# Designing a minibinder against a Pseudomonas YafO family toxin

The target is a type II toxin-antitoxin system YafO family toxin from Pseudomonas.

Target sequence: MPVQVEIHPDLRADIQSALANYPFTIDQLKADFAACMESGGLKIPSYMGCDQPYHEPAAARSGQLRHIHIALPPQTFKEKVCQAYRKCDKSLPHLDAALVYVQGELYEDRYMILAFFAPNAHDKAKVDAVMTRLGVLAKKFRDQN

Starting binder: NLFFLSEKTLKKFFIDPDDIKFIVNSVDDPELKKEKLSEFMENIEQYSPEGQKVIRELYDEVQ

Folding the sequences together gives this model.
Amino acid sequence: MPVQVEIHPDLRADIQSALANYPFTIDQLKADFAACMESGGLKIPSYMGCDQPYHEPAAARSGQLRHIHIALPPQTFKEKVCQAYRKCDKSLPHLDAALVYVQGELYEDRYMILAFFAPNAHDKAKVDAVMTRLGVLAKKFRDQN
Amino acid sequence: NLFFLSEKTLKKFFIDPDDIKFIVNSVDDPELKKEKLSEFMENIEQYSPEGQKVIRELYDEVQ
């Protein structure tokens, strides 16, 4: 099933800045994310991993904010490991990243990328102000899709 | 802040009264909701007149 992926226009500059020191482009991330979602995780590049909801803060949970684990170079996820088990090693925070996104409510084939957390994605996800704002934006996307 | 949301981005999105309602209504625990509203009240001057009205109304509801 083909999917539509967009970048939130107010967050594009922040995402571009987060990508500046890594070998990922926005266009590559959009294309690989779309292929992953269209295939149910079967067409997944070695740098993309587990897909999980955020459970906190309350606004992130209520907004249905989600993330995909991203392995930063030189790390990759092993080809034989299915998406569900591809989790970043918390003991290696400098290689820990996440692609933050939301799926449409009525239109489940529509997605919006909201952030790229790198490095220390787990620590960045603990920042209440950032995550609350992203939860608000996710909710707005779902209200319109 | 090179790999994170800019302060401009964060501040832009906390001004909208509807965003304030969503944030508060997302909190299920009554004690945490009171705590969140107290935080809004402590910083009330940062919000628009309409945002301040929403914050005060929600604060009064939990008294």

All structures and outcomes here are computed, and none has been tested by experiment.

## F to G at position 4, L to I at position 5

Problem: In the binder's opening loop, F4 packs against target K124, V127 and V130, and L5 against D14, V130 and L134. Are these mutations predicted to weaken or strengthen the association?

Solution: They strengthen it in the prediction, and both are carried forward. G4 only grazes target D14, while I5 rests on L11 and L134. Binder F3 now reaches target V127, and binder T9 reaches L11. Flexible glycine may let the loop resettle, though neither mutation can be credited separately.

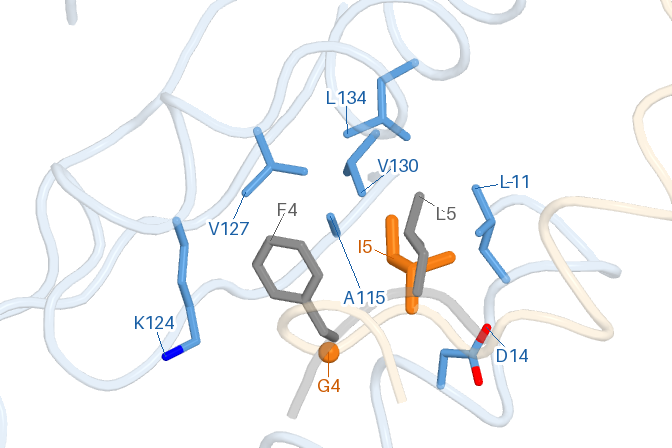
F to G at 4 and L to I at 5 near target L11, D14, V127, V130 and L134, with old side chains gray, new ones orange and target residues blue. Here and below, any dashes link polar atoms that lie close in one sampled model; a bond that most other predictions lack is treated as absent in the text.

## D to Y at position 16

Problem: Binder loop residue D16 lightly touches target K140. Is it correct that this variant is predicted to outperform the best design so far?

Solution: Incorrect; it is predicted to do far worse, with no reliable bound arrangement. Tyrosine removes a negative charge beside lysine, so electrostatic attraction may matter more than the light contact suggests.

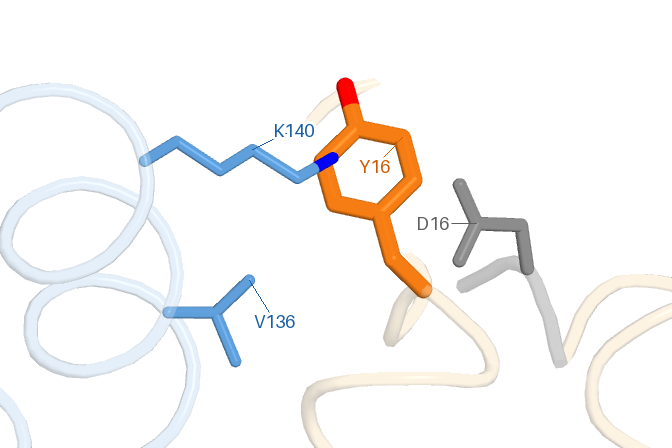
Overlay of D to Y at 16, with target V136 and K140.

## T to N at position 9, F to L at position 22

Problem: T9, in the binder's first helix, packs against target L11 and D14 and hydrogen-bonds to D14. F22, in its second helix, contacts target A59, S62, V136 and K139. Is the predicted effect beneficial, detrimental or neutral?

Solution: Strongly detrimental, leaving the binder's placement uncertain. Leucine may underfill the ring's site, or asparagine may spoil the bond to D14.

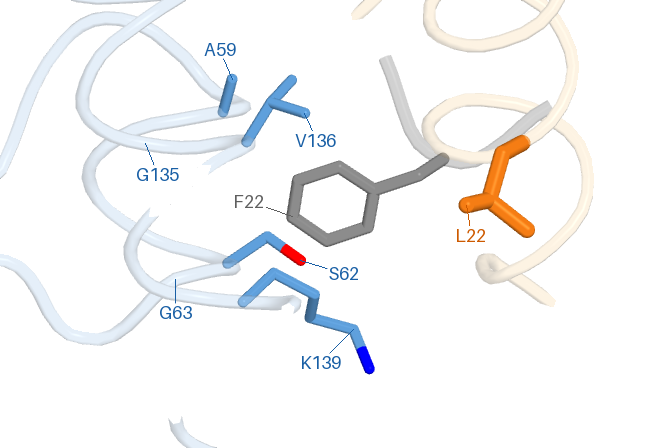
F to L at 22, with target A59, S62, V136 and K139.

## I to R at position 5, F to Y at position 14

Problem: Binder I5 rests on target L11 and L134, while binder loop residue F14 brushes target K140. Would these mutations leave predicted binding unaffected?

Solution: No, it drops sharply, and no convincing complex emerges. Placing charged arginine against two leucines is a plausible cause, although the tyrosine could contribute.

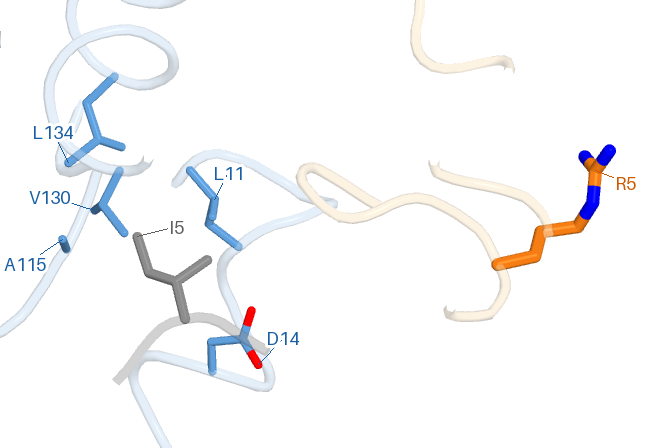
Overlay of I to R at 5, with target L11, V130 and L134.

## F to P at position 13

Problem: Binder loop residue F13 packs against target H8, D10, L11 and L137. Is proline expected to enhance or reduce affinity?

Solution: It is expected to enhance affinity and joins the best design so far. P13 only skims target R133, but binder K12 gains a backbone hydrogen bond to R133 and binder F14 packs against it. Binder L10 gains target V130, while I5 loses its packing on L134 and T9 its packing on L11 and D14. Proline restricts the backbone and may favor a loop shape suited to R133.

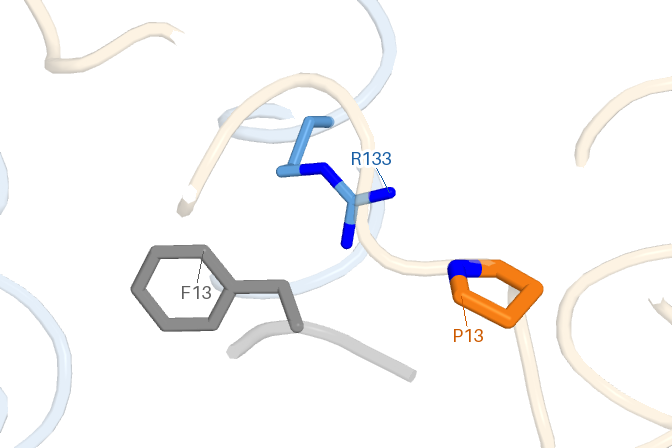
Overlay of F to P at 13, with target R133.

## S to N at position 6, L to V at position 10

Problem: Binder loop residue S6 hydrogen-bonds to target D14 through both backbone and side chain. L10, in the first helix, packs against target A129 and V130, and its backbone bonds to R133. Does this variant weaken or strengthen the predicted association?

Solution: It weakens it greatly, giving no dependable binding geometry. Asparagine may be too long for serine's bonds, and valine too short for leucine's packing; their effects cannot be separated.

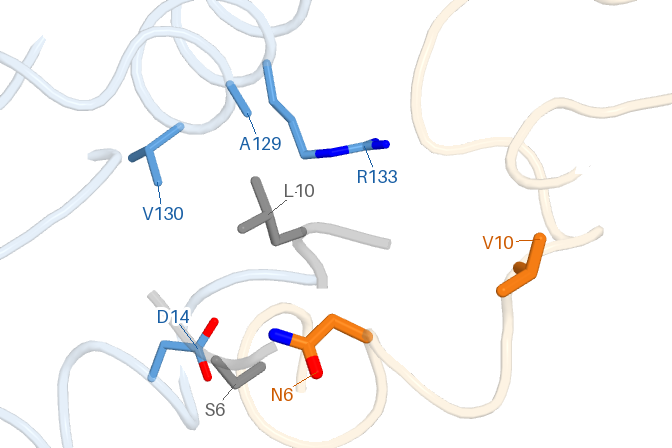
Overlay of S to N at 6 and L to V at 10, with target D14, A129, V130 and R133.

## D to F at position 19

Problem: D19, in the binder's second helix, touches target V136 and forms a salt bridge with K140. Is it correct that phenylalanine outperforms it in predicted binding?

Solution: Incorrect; predicted binding is far poorer, with no well-defined placement. The ring cannot form a salt bridge and may also crowd the target helix.

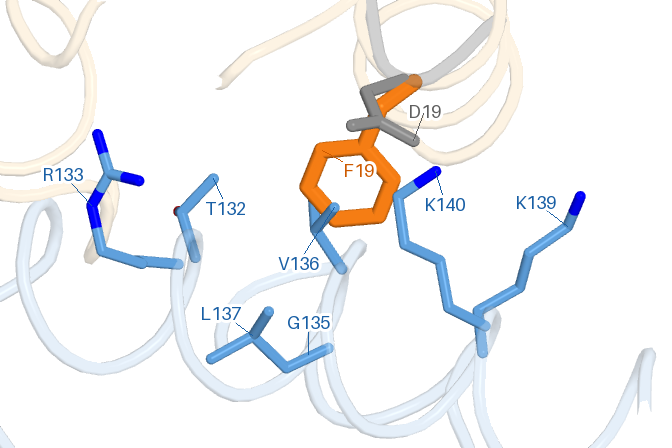
Overlay of D to F at 19, with target R133, V136 and K140.

## N to D at position 1, I to Q at position 23

Problem: The binder's terminal N1 grazes target K124, and I23, in the second helix, packs against T132 and V136. Is the predicted effect beneficial, detrimental or neutral?

Solution: Highly detrimental, and the docking becomes uncertain. Polar glutamine probably suits that packing site poorly, but the added terminal charge could also matter.

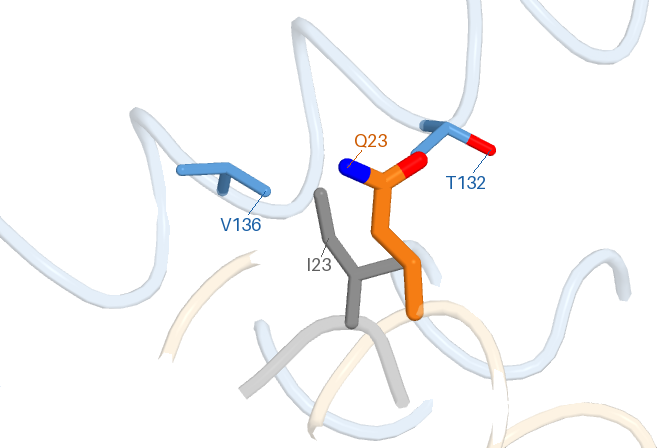
I to Q at 23, with target T132 and V136.

## L to I at position 2, F to N at position 22

Problem: Binder loop residue L2 brushes target K124, while F22 lies against A59, S62, V136 and K139. Would predicted binding be unaffected by these mutations?

Solution: No, it falls steeply, with no trustworthy complex. Both variants that replace F22 fare badly, suggesting a need for its broad ring, though each includes another mutation.

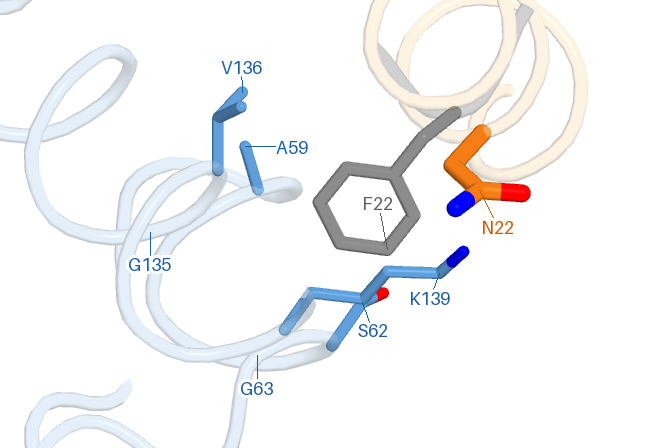
Overlay of F to N at 22, with target A59, S62, V136 and K139.

## V to S at position 27

Problem: Binder V27, in the loop after the second helix, makes marginal contact with target A58. Is serine expected to enhance or reduce affinity?

Solution: It is expected to reduce affinity greatly, leaving the binding mode unresolved. So small a contact does not explain this; valine may support the binder's own fold.

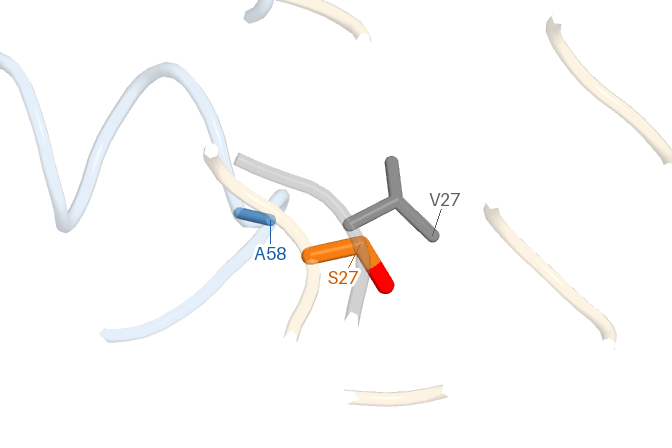
V to S at 27, with target A58.

## I to L at position 23

Problem: Binder I23 sits against target T132 and V136. Does leucine weaken or strengthen the predicted association?

Solution: It weakens it severely, and no reliable docking is found. Leucine matches isoleucine in size and is also nonpolar, so the site probably depends on isoleucine's branching close to the backbone. Glutamine lacks that shape too.

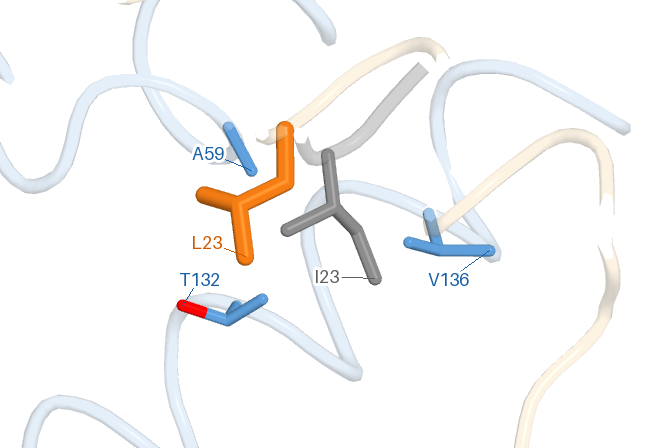
Overlay of I to L at 23, with target A59, T132 and V136.

## L to F at position 10

Problem: Binder L10 packs against target A129 and V130, with a backbone bond to R133. Is it correct that this variant outperforms the best design so far in the prediction?

Solution: Incorrect; it falls far behind, with no settled position on the target. The rigid ring may be too bulky here.

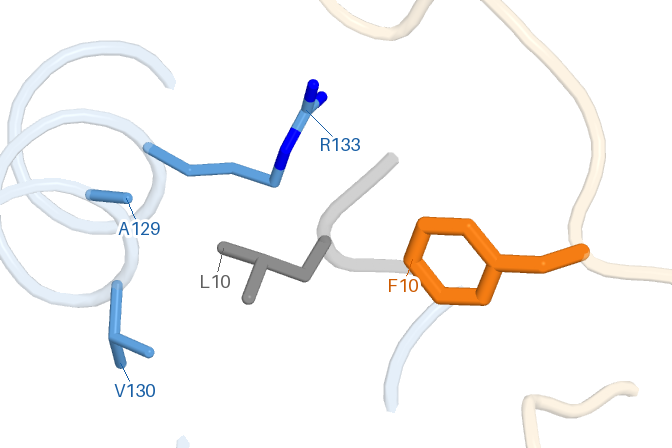
Overlay of L to F at 10, with target A129, V130 and R133.

## L to N at position 10

Problem: Asparagine replaces the same binder leucine beside target A129, V130 and R133. Is the predicted effect beneficial, detrimental or neutral?

Solution: Very detrimental, again without a credible complex. A polar amide is a poor partner for alanine and valine. Together, the variants at position 10 suggest that both leucine's shape and its nonpolar character matter.

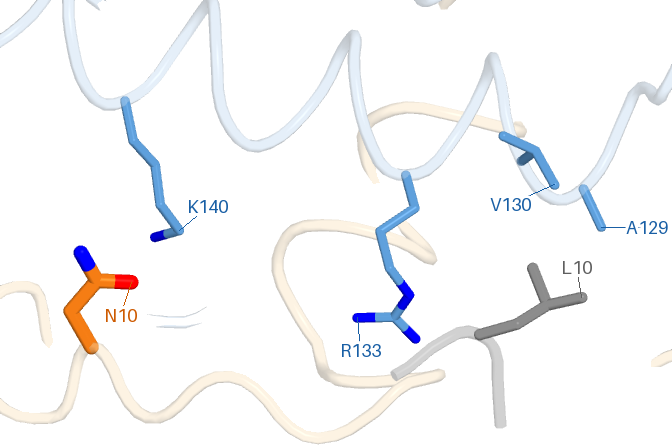
Overlay of L to N at 10, with target A129, V130 and R133.

## K to E at position 12

Problem: Binder loop residue K12 hydrogen-bonds through its backbone to target R133. Would glutamate leave predicted binding unaffected?

Solution: No, predicted binding drops. E12 loses the bond and only grazes R133, although binder L2 gains packing against target V127 and V130. Repulsion from nearby target D10, which pairs with K12 in the starting design, may shift the loop.

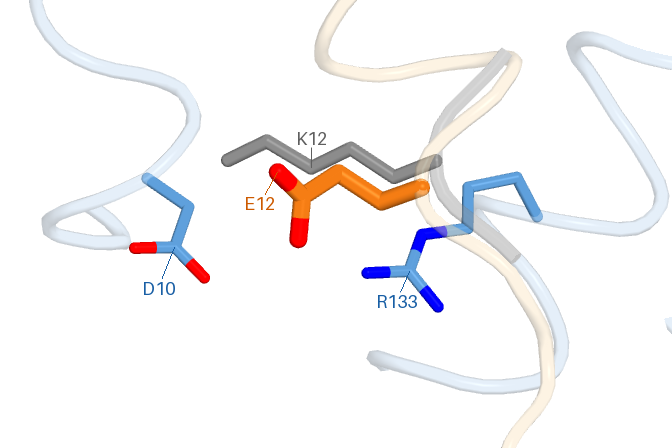
K to E at 12, with target D10 and R133.

## L to N at position 2

Problem: Binder L2 makes only glancing contact with target K124. Is asparagine expected to enhance or reduce affinity?

Solution: It is expected to enhance affinity, and the mutation is kept. N2 touches K124 just as lightly, so the contacts do not explain the gain. A polar side chain may simply suit this end of the chain.

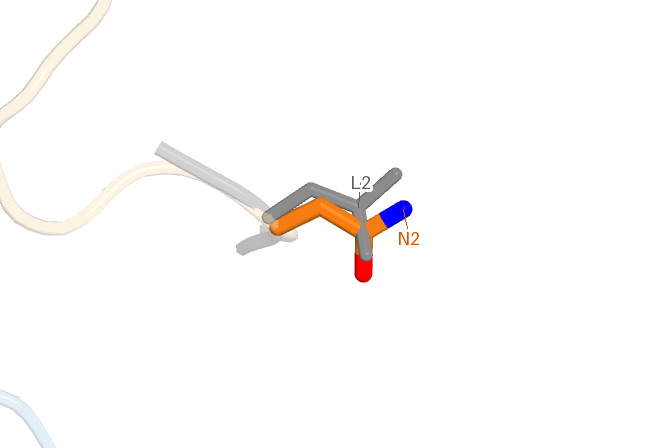
Close-up of L to N at binder position 2.

## T to S at position 9, I to Y at position 15

Problem: Binder T9 hydrogen-bonds to target D14 and, through its backbone, to R133. Binder loop residue I15 has no persistent target contact. Does this variant weaken or strengthen the predicted association?

Solution: It strengthens it, and both mutations are kept. S9 preserves both bonds. Y15 packs against target R133 and V136 and hydrogen-bonds to the backbone of R133. Binder P13 takes over from K12 in bonding to R133, while binder F14 loses its packing on R133 and V136. Tyrosine's new contacts plausibly drive the gain, but it is not tested alone.

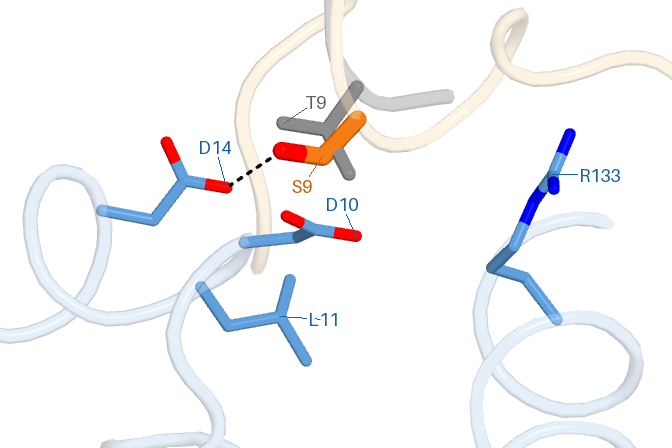
T to S at 9, with target D10, L11, D14 and R133.

## What the predictions favor

The best design overall carries N2, G4, I5, S9, P13 and Y15. Its interface is confidently modelled, and it is predicted to bind far better than the starting design.

Final binder: NNFGISEKSLKKPFYDPDDIKFIVNSVDDPELKKEKLSEFMENIEQYSPEGQKVIRELYDEVQ

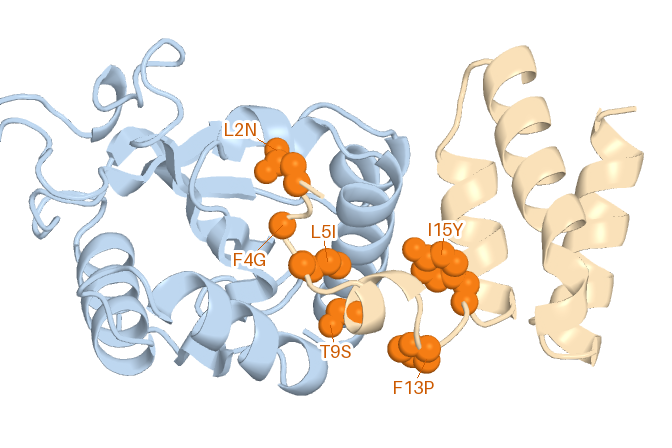
The final complex, with the target pale blue, the binder pale orange and side chains that differ from the start as orange spheres.

The predictions favor close nonpolar packing along the target helix from A129 to V136. Binder F3 and I5 cover target V130, L10 fits against A129 and V130, and I23 against T132 and V136. The ring of binder F22 spans target V136 and K139 and the neighboring A59 and S62.

Polar contacts surround this packing. The small hydroxyl side chains of binder S6 and S9 bond to target D14. Target R133 bonds to the binder backbone at positions 9, 10 and 13 and meets the ring of Y15. Acidic binder residues D16 and D19 pair with target K140. Binder N2 bonds to target K124, S26 to R61 and S62, D28 to R61, and K36 to D128, though the last three binder positions are never varied.

The predictions argue against replacing the acids at binder positions 16 and 19 with aromatic rings, reversing the charge at 12, or making V27 polar. Changes to I23 or L10 fare badly even when nonpolar, and paired mutations suggest the same caution for F22. The room for improvement appears to lie in the binder's first fifteen residues, where even a large ring can give way to glycine or proline as neighbors take up new contacts.